Nanobody variants against a DUF2073 domain-containing protein

The target is a DUF2073 domain-containing protein from Euryarchaeota, and the sequence used may be a single domain of it. The site comprises a helix, a neighbouring strand and the loop between them, where hydrophobic side chains lie among acidic ones. Everything said here about binding comes from computed structures and outcomes, with nothing measured.

Target sequence: MMGMEGVQMHLISKEMLEKMPSMEKLRMILDNVKEGKIVVLETGLTPEEEAKLIEMTMLEIDHENFIGIEVESYPVRERGVFSKLFGKPKGRLTVIGPANRLKTLEKQADVIKALVQV

Starting nanobody: EVQLVESGGGLVQPGRSLTLSCAASGFTVRTANVGWYRQAPGKQRELVAAIIFGTPVYADSVKGRFTISRDNAKNSIYLQMNSLRPEDTALYYCAAILANYSIYAYWGQGTQVTVSS

Co-folded model of the target and the binder:
Amino acid sequence: MMGMEGVQMHLISKEMLEKMPSMEKLRMILDNVKEGKIVVLETGLTPEEEAKLIEMTMLEIDHENFIGIEVESYPVRERGVFSKLFGKPKGRLTVIGPANRLKTLEKQADVIKALVQV
Amino acid sequence: EVQLVESGGGLVQPGRSLTLSCAASGFTVRTANVGWYRQAPGKQRELVAAIIFGTPVYADSVKGRFTISRDNAKNSIYLQMNSLRPEDTALYYCAAILANYSIYAYWGQGTQVTVSS
Repeated sequence: MMGMEGVQMHLISKEMLEKMPSMEKLRMILDNVKEGKIVVLETGLTPEEEAKLIEMTMLEIDHENFIGIEVESYPVRERGVFSKLFGKPKGRLTVIGPANRLKTLEKQADVIKALVQV
Repeated sequence: EVQLVESGGGLVQPGRSLTLSCAASGFTVRTANVGWYRQAPGKQRELVAAIIFGTPVYADSVKGRFTISRDNAKNSIYLQMNSLRPEDTALYYCAAILANYSIYAYWGQGTQVTVSS
């Protein structure tokens, strides 16, 4: 119904992410983002996966239908004696969306604020 | 302010060569992912050649014929186009992706390359 356009968000569980080979994971992320969706990964990407995502994005930008992506995750801030109990932060929650739709407003150790434009 | 200005386009016969130049300002080409894209009439803009994390990458249709390079001292990006074919006819755009928080291209206004007898 017109009056408000929605943006789909796909929240991907840690269990699903752990089962996916890196290239399959990156392809899934990029395909959904190219369709205008916001993808939220419960666990984030490795540095190698992030670099590959940048490469894939550059190869596929076409100016009209896909102008790029925005990628946000929490900084790695583990400093306390509790790091063994919580584990070292690897693959932290990561939000990925189209660059024309997702805008980062604030990023702190424990909170990310973003604007989603329809 | 980021700006990219292409030059060097023109009308050329098949089999000939042409060099495109792109002058960049507002960022350092050494630290950017840079590339050349082209848009033929009725088609979407496509990557032709890029330097991604220091490594050149080429579209299959131009491998062996086109060479991307950069001159960090002149803050410029080049595309050497050899053995030009009619299907290379397009508006060619210089682009830069500054690998920071956002991954999207800054574009120039384009320079026309026309390959025709």

Numbering is sequential along each chain and follows no antibody scheme. At the start, binder Asn33 in CDR1, Ile52 and Phe53 in CDR2, and Ile97 in CDR3 cover the target helix around Ile54 and Met58. Binder Ser102 and Ile103 reach the target strand, while framework residues meet the end of the helix and the loop. Each variant is compared with the parent sequence, meaning the best design up to that point.

The CDR3 changes p.Tyr101Arg and p.Ser102Asn together leave predicted affinity about the same. Binder Tyr101 only grazes the strand, whereas Arg101 forms a backbone hydrogen bond with target Val71 but brings its positive charge near target Lys107. Binder Asn102 rests against target Glu70 without serine's hydrogen bond. Gains and losses may cancel, and neither change is kept.

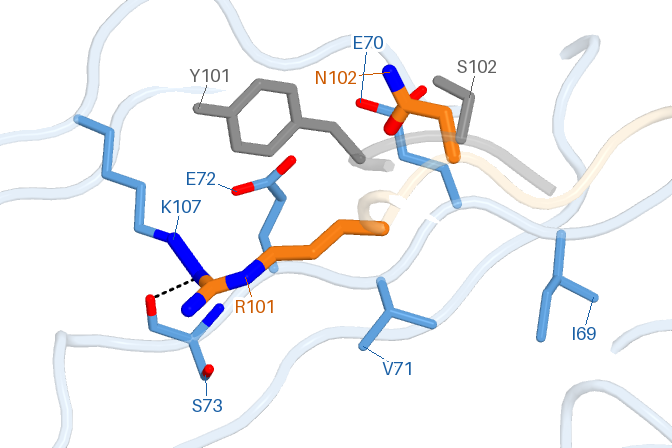
The changes p.Tyr101Arg and p.Ser102Asn near target Glu70, Val71 and Lys107, with old side chains gray, new ones orange and target residues blue. Each close-up shows one of several predicted models, with close polar atoms joined by dashes; a bond that most other predictions lack is treated as absent in the text.

With p.Ile52Phe in CDR2 and p.Ile103Ser in CDR3, predicted affinity falls sharply. In the parent sequence, Ile52 lies against target Glu55 and Met58, and Ile103 against target Ile54, Thr57 and Ile69. The variant cannot be placed reliably on the target and is dropped. Crowding by the ring or loss of hydrophobic contact with serine could each be responsible.

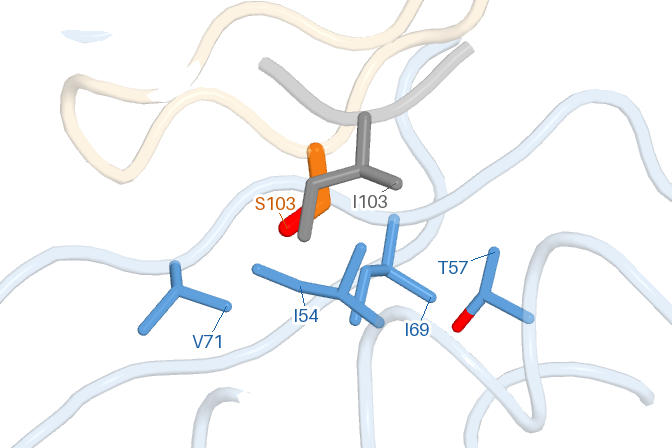
The change p.Ile103Ser with target Ile54, Thr57, Ile69 and Val71.

Combining p.Gly35Asn in CDR1 with p.Tyr101Phe is predicted to diminish binding greatly, so the parent sequence stands. Binder Gly35 makes only slight contact with target Met58, as Tyr101 does with target Glu70 and Val71, and no dependable complex emerges for the variant. Phenylalanine merely removes a hydroxyl, so lack of room for asparagine is the likelier cause, though it is not tested alone.

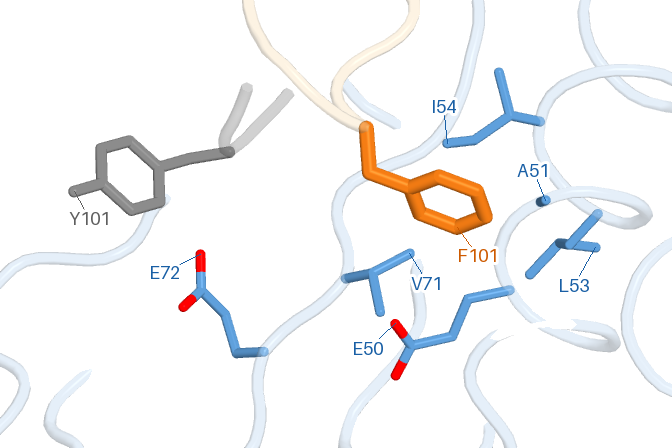
The change p.Tyr101Phe, laid onto the earlier pose, with target Glu50, Ile54 and Val71.

The CDR3 pair p.Asn100His and p.Tyr104Arg is predicted to boost binding. Binder position 100 has no consistent contact before or after. At 104, tyrosine's contact with target Ala99 gives way to an arginine that lies along target Glu70 and forms a salt bridge with it. Matching the acidic strand's charge plausibly explains the gain, although the changes are not separated. Both enter the parent sequence.

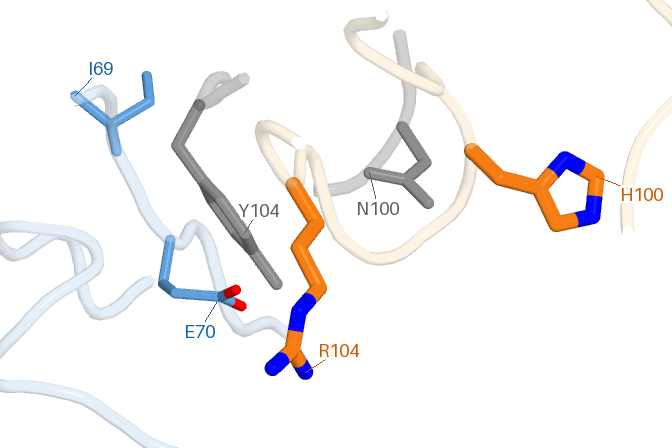
The changes p.Tyr104Arg and p.Asn100His with target Ile69 and Glu70, the old binder overlaid on the new pose.

On its own, p.Tyr101Gln is predicted to be harmless but no help. The binder tyrosine brushes target Val71, Ser73, Pro75, Val76 and Lys107, while glutamine makes a backbone hydrogen bond with Val71. The ring's loose contacts appear replaceable, and the change is not carried forward.

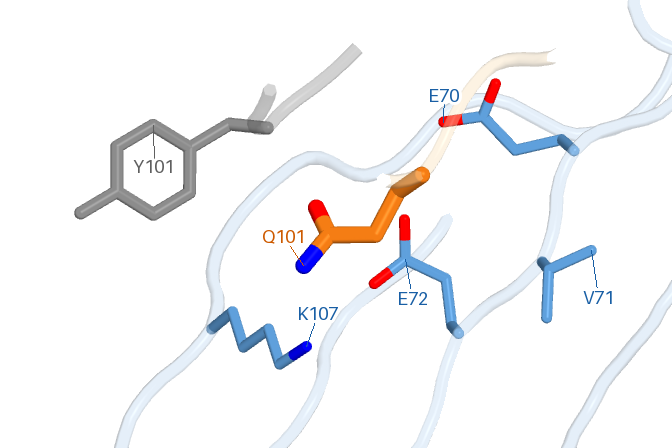
The change p.Tyr101Gln with target Val71 and Lys107, the old binder overlaid on the new pose.

Predicted affinity holds level with p.Tyr101Arg and p.Ile103Leu, and neither is retained. In place of tyrosine's light contacts, binder Arg101 gains a salt bridge to target Glu50 and hydrogen bonds to Ser73 and the Val71 backbone, but again sits near target Lys107. Binder Leu103 stays against target Ile54 and Ile69, trades Val71 for Thr57, and moves its backbone bond from Val71 to Ile69. Charge repulsion may offset the added bonds.

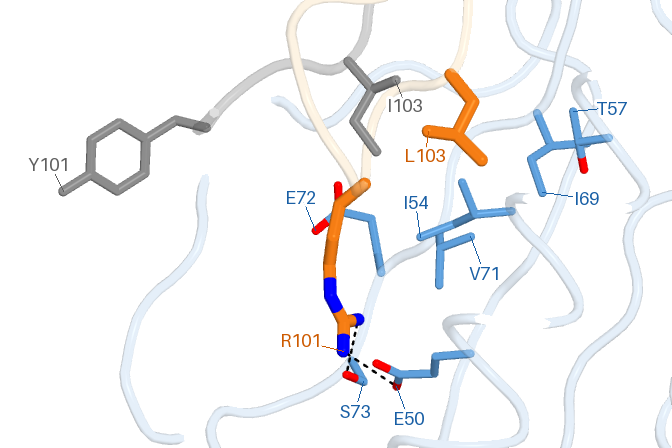
The changes p.Ile103Leu and p.Tyr101Arg with target Glu50, Ile54, Ile69 and Val71, the old binder overlaid on the new pose.

Taken alone, p.Ser102Asn makes little difference to predicted affinity. The binder serine's hydrogen bond to target Glu70 becomes a glancing contact, which suggests that this bond contributes little here. Serine stays.

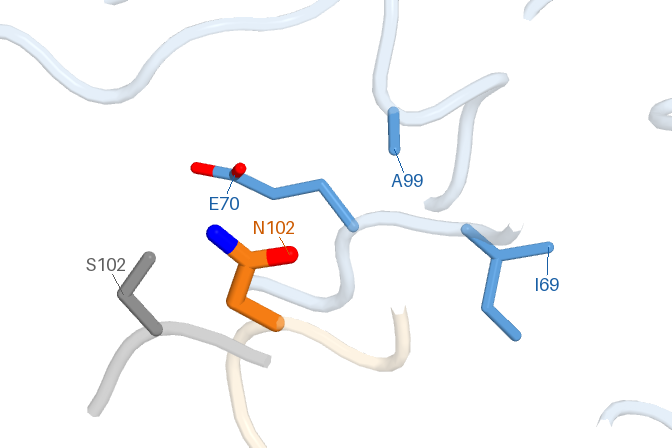
The change p.Ser102Asn with target Ile69, Glu70 and Ala99, the old binder overlaid on the new pose.

For p.Asn33Ile with p.Ile103Lys, predicted affinity is far lower, and the variant is set aside with its placement unresolved. In the parent sequence, Asn33 touches target Ile54 and Met58, and Ile103 nestles among target Ile54, Ile69 and Val71. Burying a lysine's charge among those nonpolar groups is probably costly, and the branched side chain at 33 may also fit poorly.

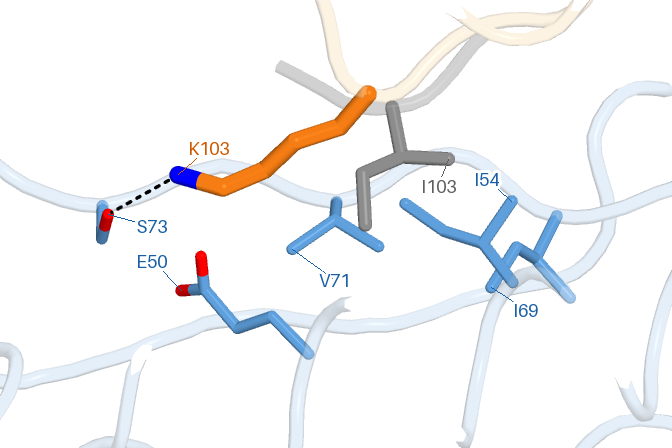
The change p.Ile103Lys with target Glu50, Ile54, Ile69 and Val71.

The change p.Tyr101Trp leaves predicted affinity essentially where it is. The larger binder ring leans on target Lys107, which tyrosine only skims, while binder Arg45 loses a hydrogen bond to target His63. Extra aromatic surface seems to offer no net benefit, and it is not adopted.

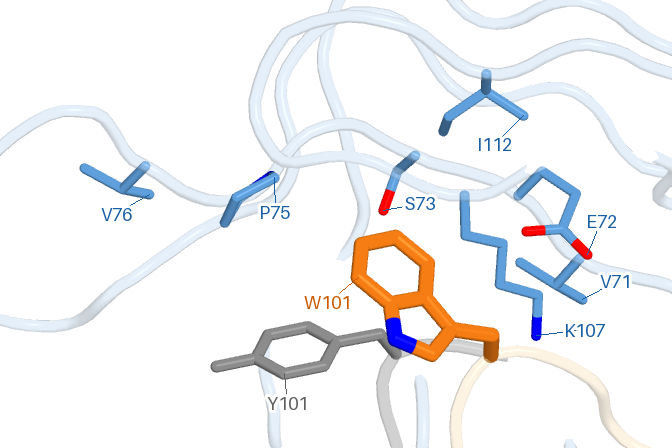
The change p.Tyr101Trp with target Val71, Pro75, Val76 and Lys107.

Together, p.Gly35Ser and p.Ser102Trp are predicted to be harmful. Binder Ser35, like glycine, hardly reaches target Met58. Binder Trp102 gives up the hydrogen bond to target Glu70 and lies over Val71 and Glu72. Since asparagine loses that bond without penalty, added bulk at 102 or 35 is the more plausible cause. Both are discarded.

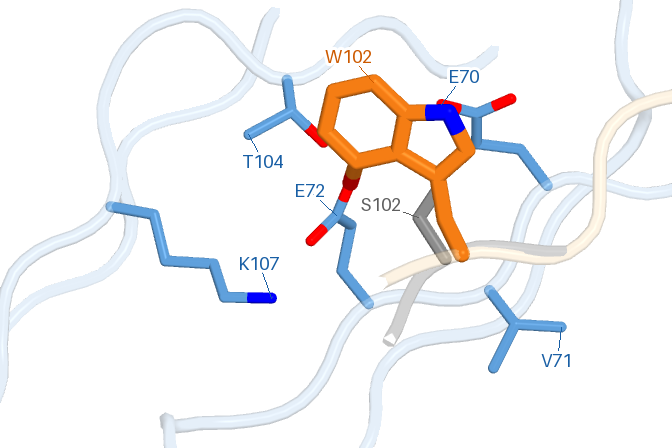
The change p.Ser102Trp with target Glu70, Val71 and Glu72.

With p.Ser102His, predicted affinity is about unchanged, and the parent sequence keeps serine. The binder histidine replaces the hydrogen bond to target Glu70 with faint contacts to Glu70 and Val71. A medium-sized polar residue apparently fits here without adding anything.

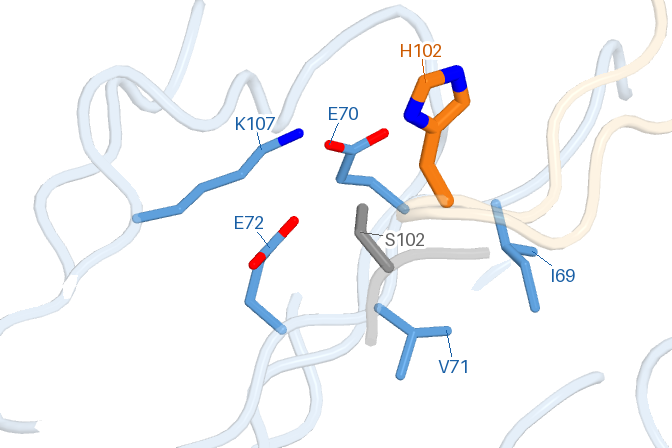
The change p.Ser102His with target Glu70, Val71 and Lys107.

When p.Ile97Pro accompanies p.Arg104Gly, predicted affinity falls. Binder Pro97 loses isoleucine's hold on target Ile54, Thr57 and Met58, and Gly104 exchanges the salt bridge with target Glu70 for a marginal contact with Ala99. The nanobody shifts: its Leu47, Ala50 and Ile52 gain helix contacts, but its Asn33 leaves target Met58 and its Ile103 leaves target Ile69. Either change could account for the decline, and neither is kept.

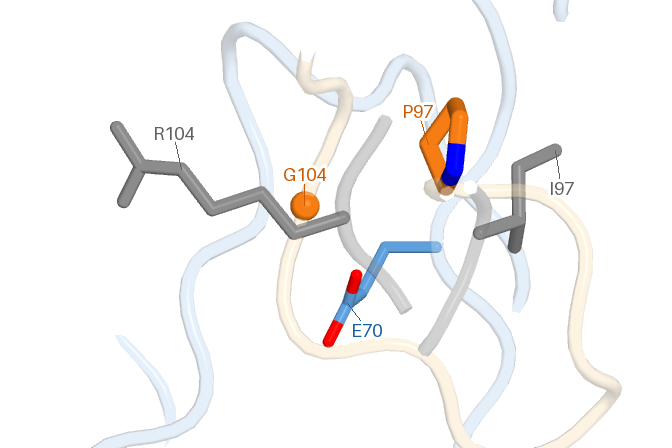
The changes p.Arg104Gly and p.Ile97Pro with target Glu70, the old binder overlaid on the new pose.

The single change p.Ile52Trp is predicted to be very harmful and is rejected. Binder Ile52 fits against target Glu55 and Met58, whereas tryptophan yields no trustworthy arrangement of the complex. The space beside the helix is probably too tight for an aromatic ring, which also fits the earlier variant containing Phe52.

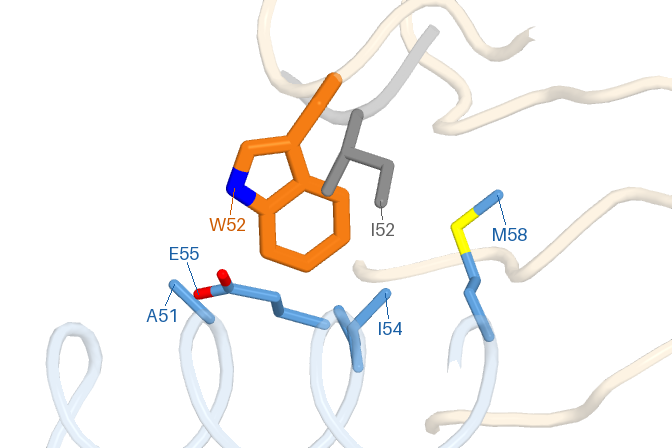
The change p.Ile52Trp with target Ala51, Ile54, Glu55 and Met58.

The CDR3 changes p.Ala99Ile and p.Tyr101Thr are predicted to be neutral. Binder Ala99 just reaches target Ile54 and Tyr101 has only its light contacts, while neither replacement engages the target consistently. Both side chains seem peripheral, and the parent sequence remains as it is.

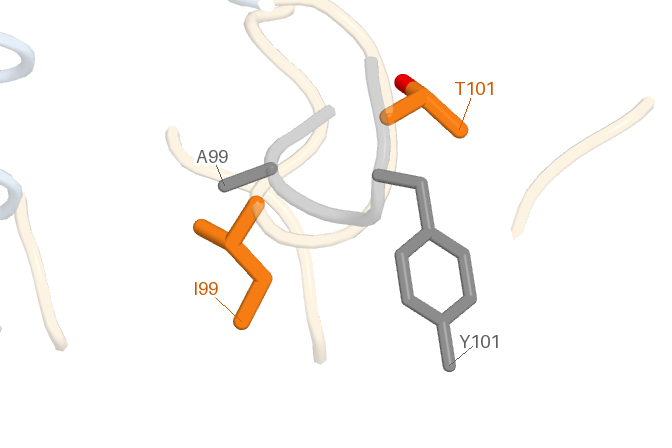
The changes p.Tyr101Thr and p.Ala99Ile, the old binder overlaid on the new pose, with no target residue near enough to draw.

With p.Ala105Thr in CDR3, predicted affinity rises. Binder Ala105 sits loosely by target Ile67, Gly68 and Ile69, whereas threonine settles against Gly68 and hydrogen bonds to the Ile69 backbone. A short side chain bearing a hydroxyl likely suits this accessible stretch of main chain. Elsewhere, binder Ser102 gains a hydrogen bond to target Lys107 and binder Ile103 reaches target Glu50, while binder Arg45 parts from target His63. Thr105 joins the parent sequence.

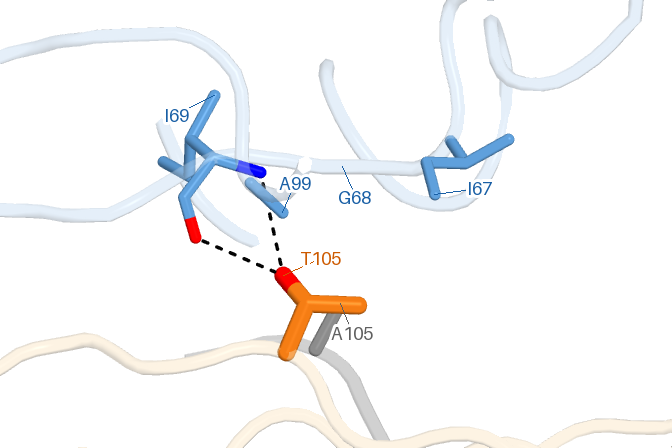
The change p.Ala105Thr with target Ile67, Gly68 and Ile69.

Pairing p.Val34Met in CDR1 with p.Tyr101Gly is predicted to be helpful, and both are carried forward. Binder position 34 remains at the fringe of target Met58, and position 101 keeps its backbone hydrogen bond to target Lys107. Binder Gln44 newly meets target Glu64. The local contacts do not explain the gain, which might come from glycine's flexibility or from methionine's fit within the nanobody.

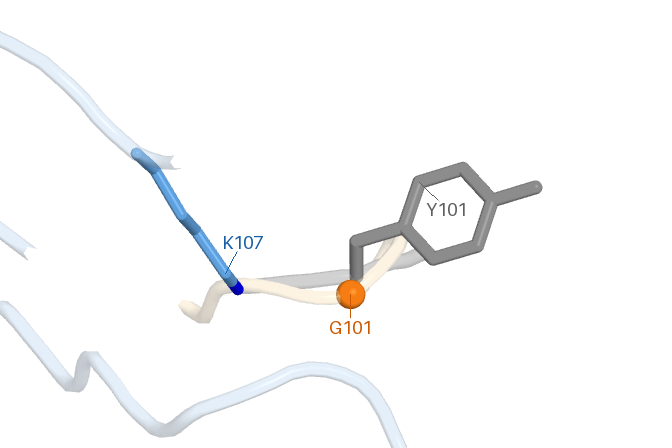
The change p.Tyr101Gly with target Lys107.

For p.Gly101Arg with p.Ile103Leu, predicted affinity is lower, so the parent sequence stands. Binder Leu103 preserves isoleucine's contacts with target Glu50, Ile54, Ile69 and Val71. Binder Arg101 and Ser102, however, both lose their hydrogen bonds to target Lys107, and binder Leu47 comes away from target Leu59. The same pair is neutral against an earlier parent sequence with Tyr101, so the cost may lie in giving up glycine or in disturbing the bonds since formed with the lysine.

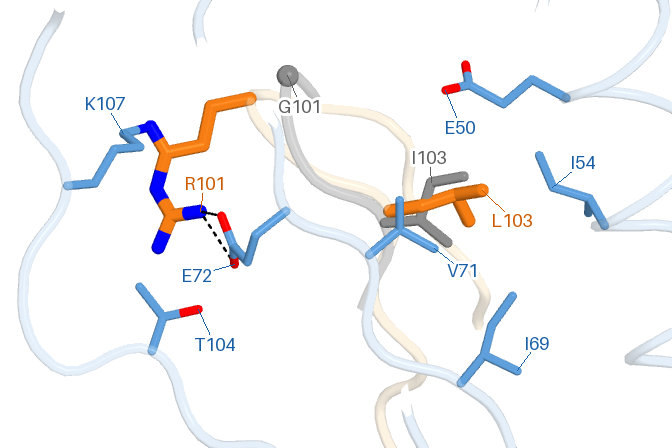
The changes p.Ile103Leu and p.Gly101Arg with target Ile54, Ile69, Val71 and Lys107.

A variant carrying p.Phe53Leu and p.Thr105Ala is predicted to diminish binding and is not kept. Binder Leu53 still touches target Ala51 but no longer reaches Ile54. Binder Ala105 loses the contact with target Gly68 and the hydrogen bonds to Ile69, and only grazes Ile67. The nanobody repositions, gaining contacts with target Asp62, Glu70 and Val71 while losing others with Ile54, Ile61 and Glu64. Threonine's earlier benefit alone suggests that its removal matters, but leucine's share is unknown.

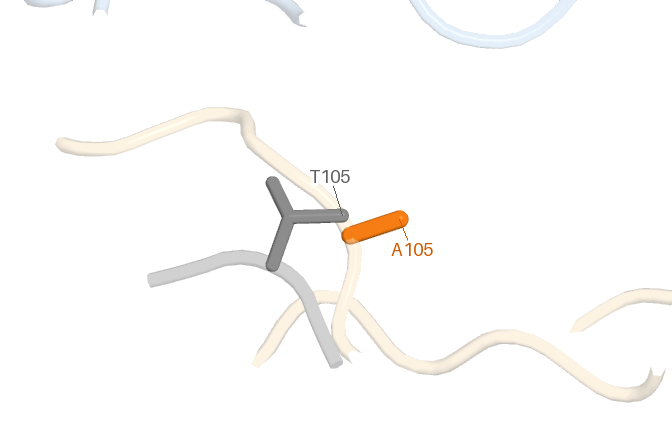
The change p.Thr105Ala, the old binder overlaid on the new pose, with no target residue near enough to draw.

The highest-ranked design carries p.Val34Met, p.Asn100His, p.Tyr101Gly, p.Tyr104Arg and p.Ala105Thr. Its predicted affinity is far higher than that of the starting nanobody, and its interface is modelled with confidence.

Final nanobody: EVQLVESGGGLVQPGRSLTLSCAASGFTVRTANMGWYRQAPGKQRELVAAIIFGTPVYADSVKGRFTISRDNAKNSIYLQMNSLRPEDTALYYCAAILAHGSIRTYWGQGTQVTVSS

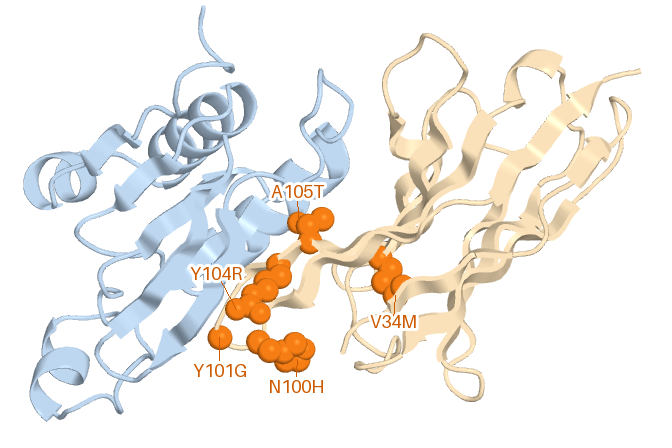
The whole final complex, with the target pale blue, the binder pale orange and side chains that differ from the start as orange spheres.

The predictions favor a close, largely hydrophobic fit over the target helix at Ile54, Met58 and Leu59. Binder Ile52, Phe53 and Ile97 supply it, supported by Asn33 and Leu47, while binder Tyr37 and Trp107 cover target Ile61 and hydrogen bond to nearby backbone. Binder position 103 bridges helix and strand and appears to need an aliphatic side chain such as isoleucine.

Along the strand, they favor backbone pairing and well-placed polar groups: threonine at binder 105 for the target Ile69 backbone, arginine at 104 for target Glu70 and Glu72, and a modest polar residue at 102, where serine ends up bonded to target Glu72 and Lys107. Binder position 101 accepts varied residues, with glycine ranking best in company with Met34.

The clearest thing to avoid is a large aromatic residue at binder 52. Paired changes, where blame is less certain, also argue against serine or lysine at 103, enlarging Gly35, tryptophan at 102, proline at 97, stripping the side chains at 104 and 105, and replacing Gly101 with arginine beside target Lys107.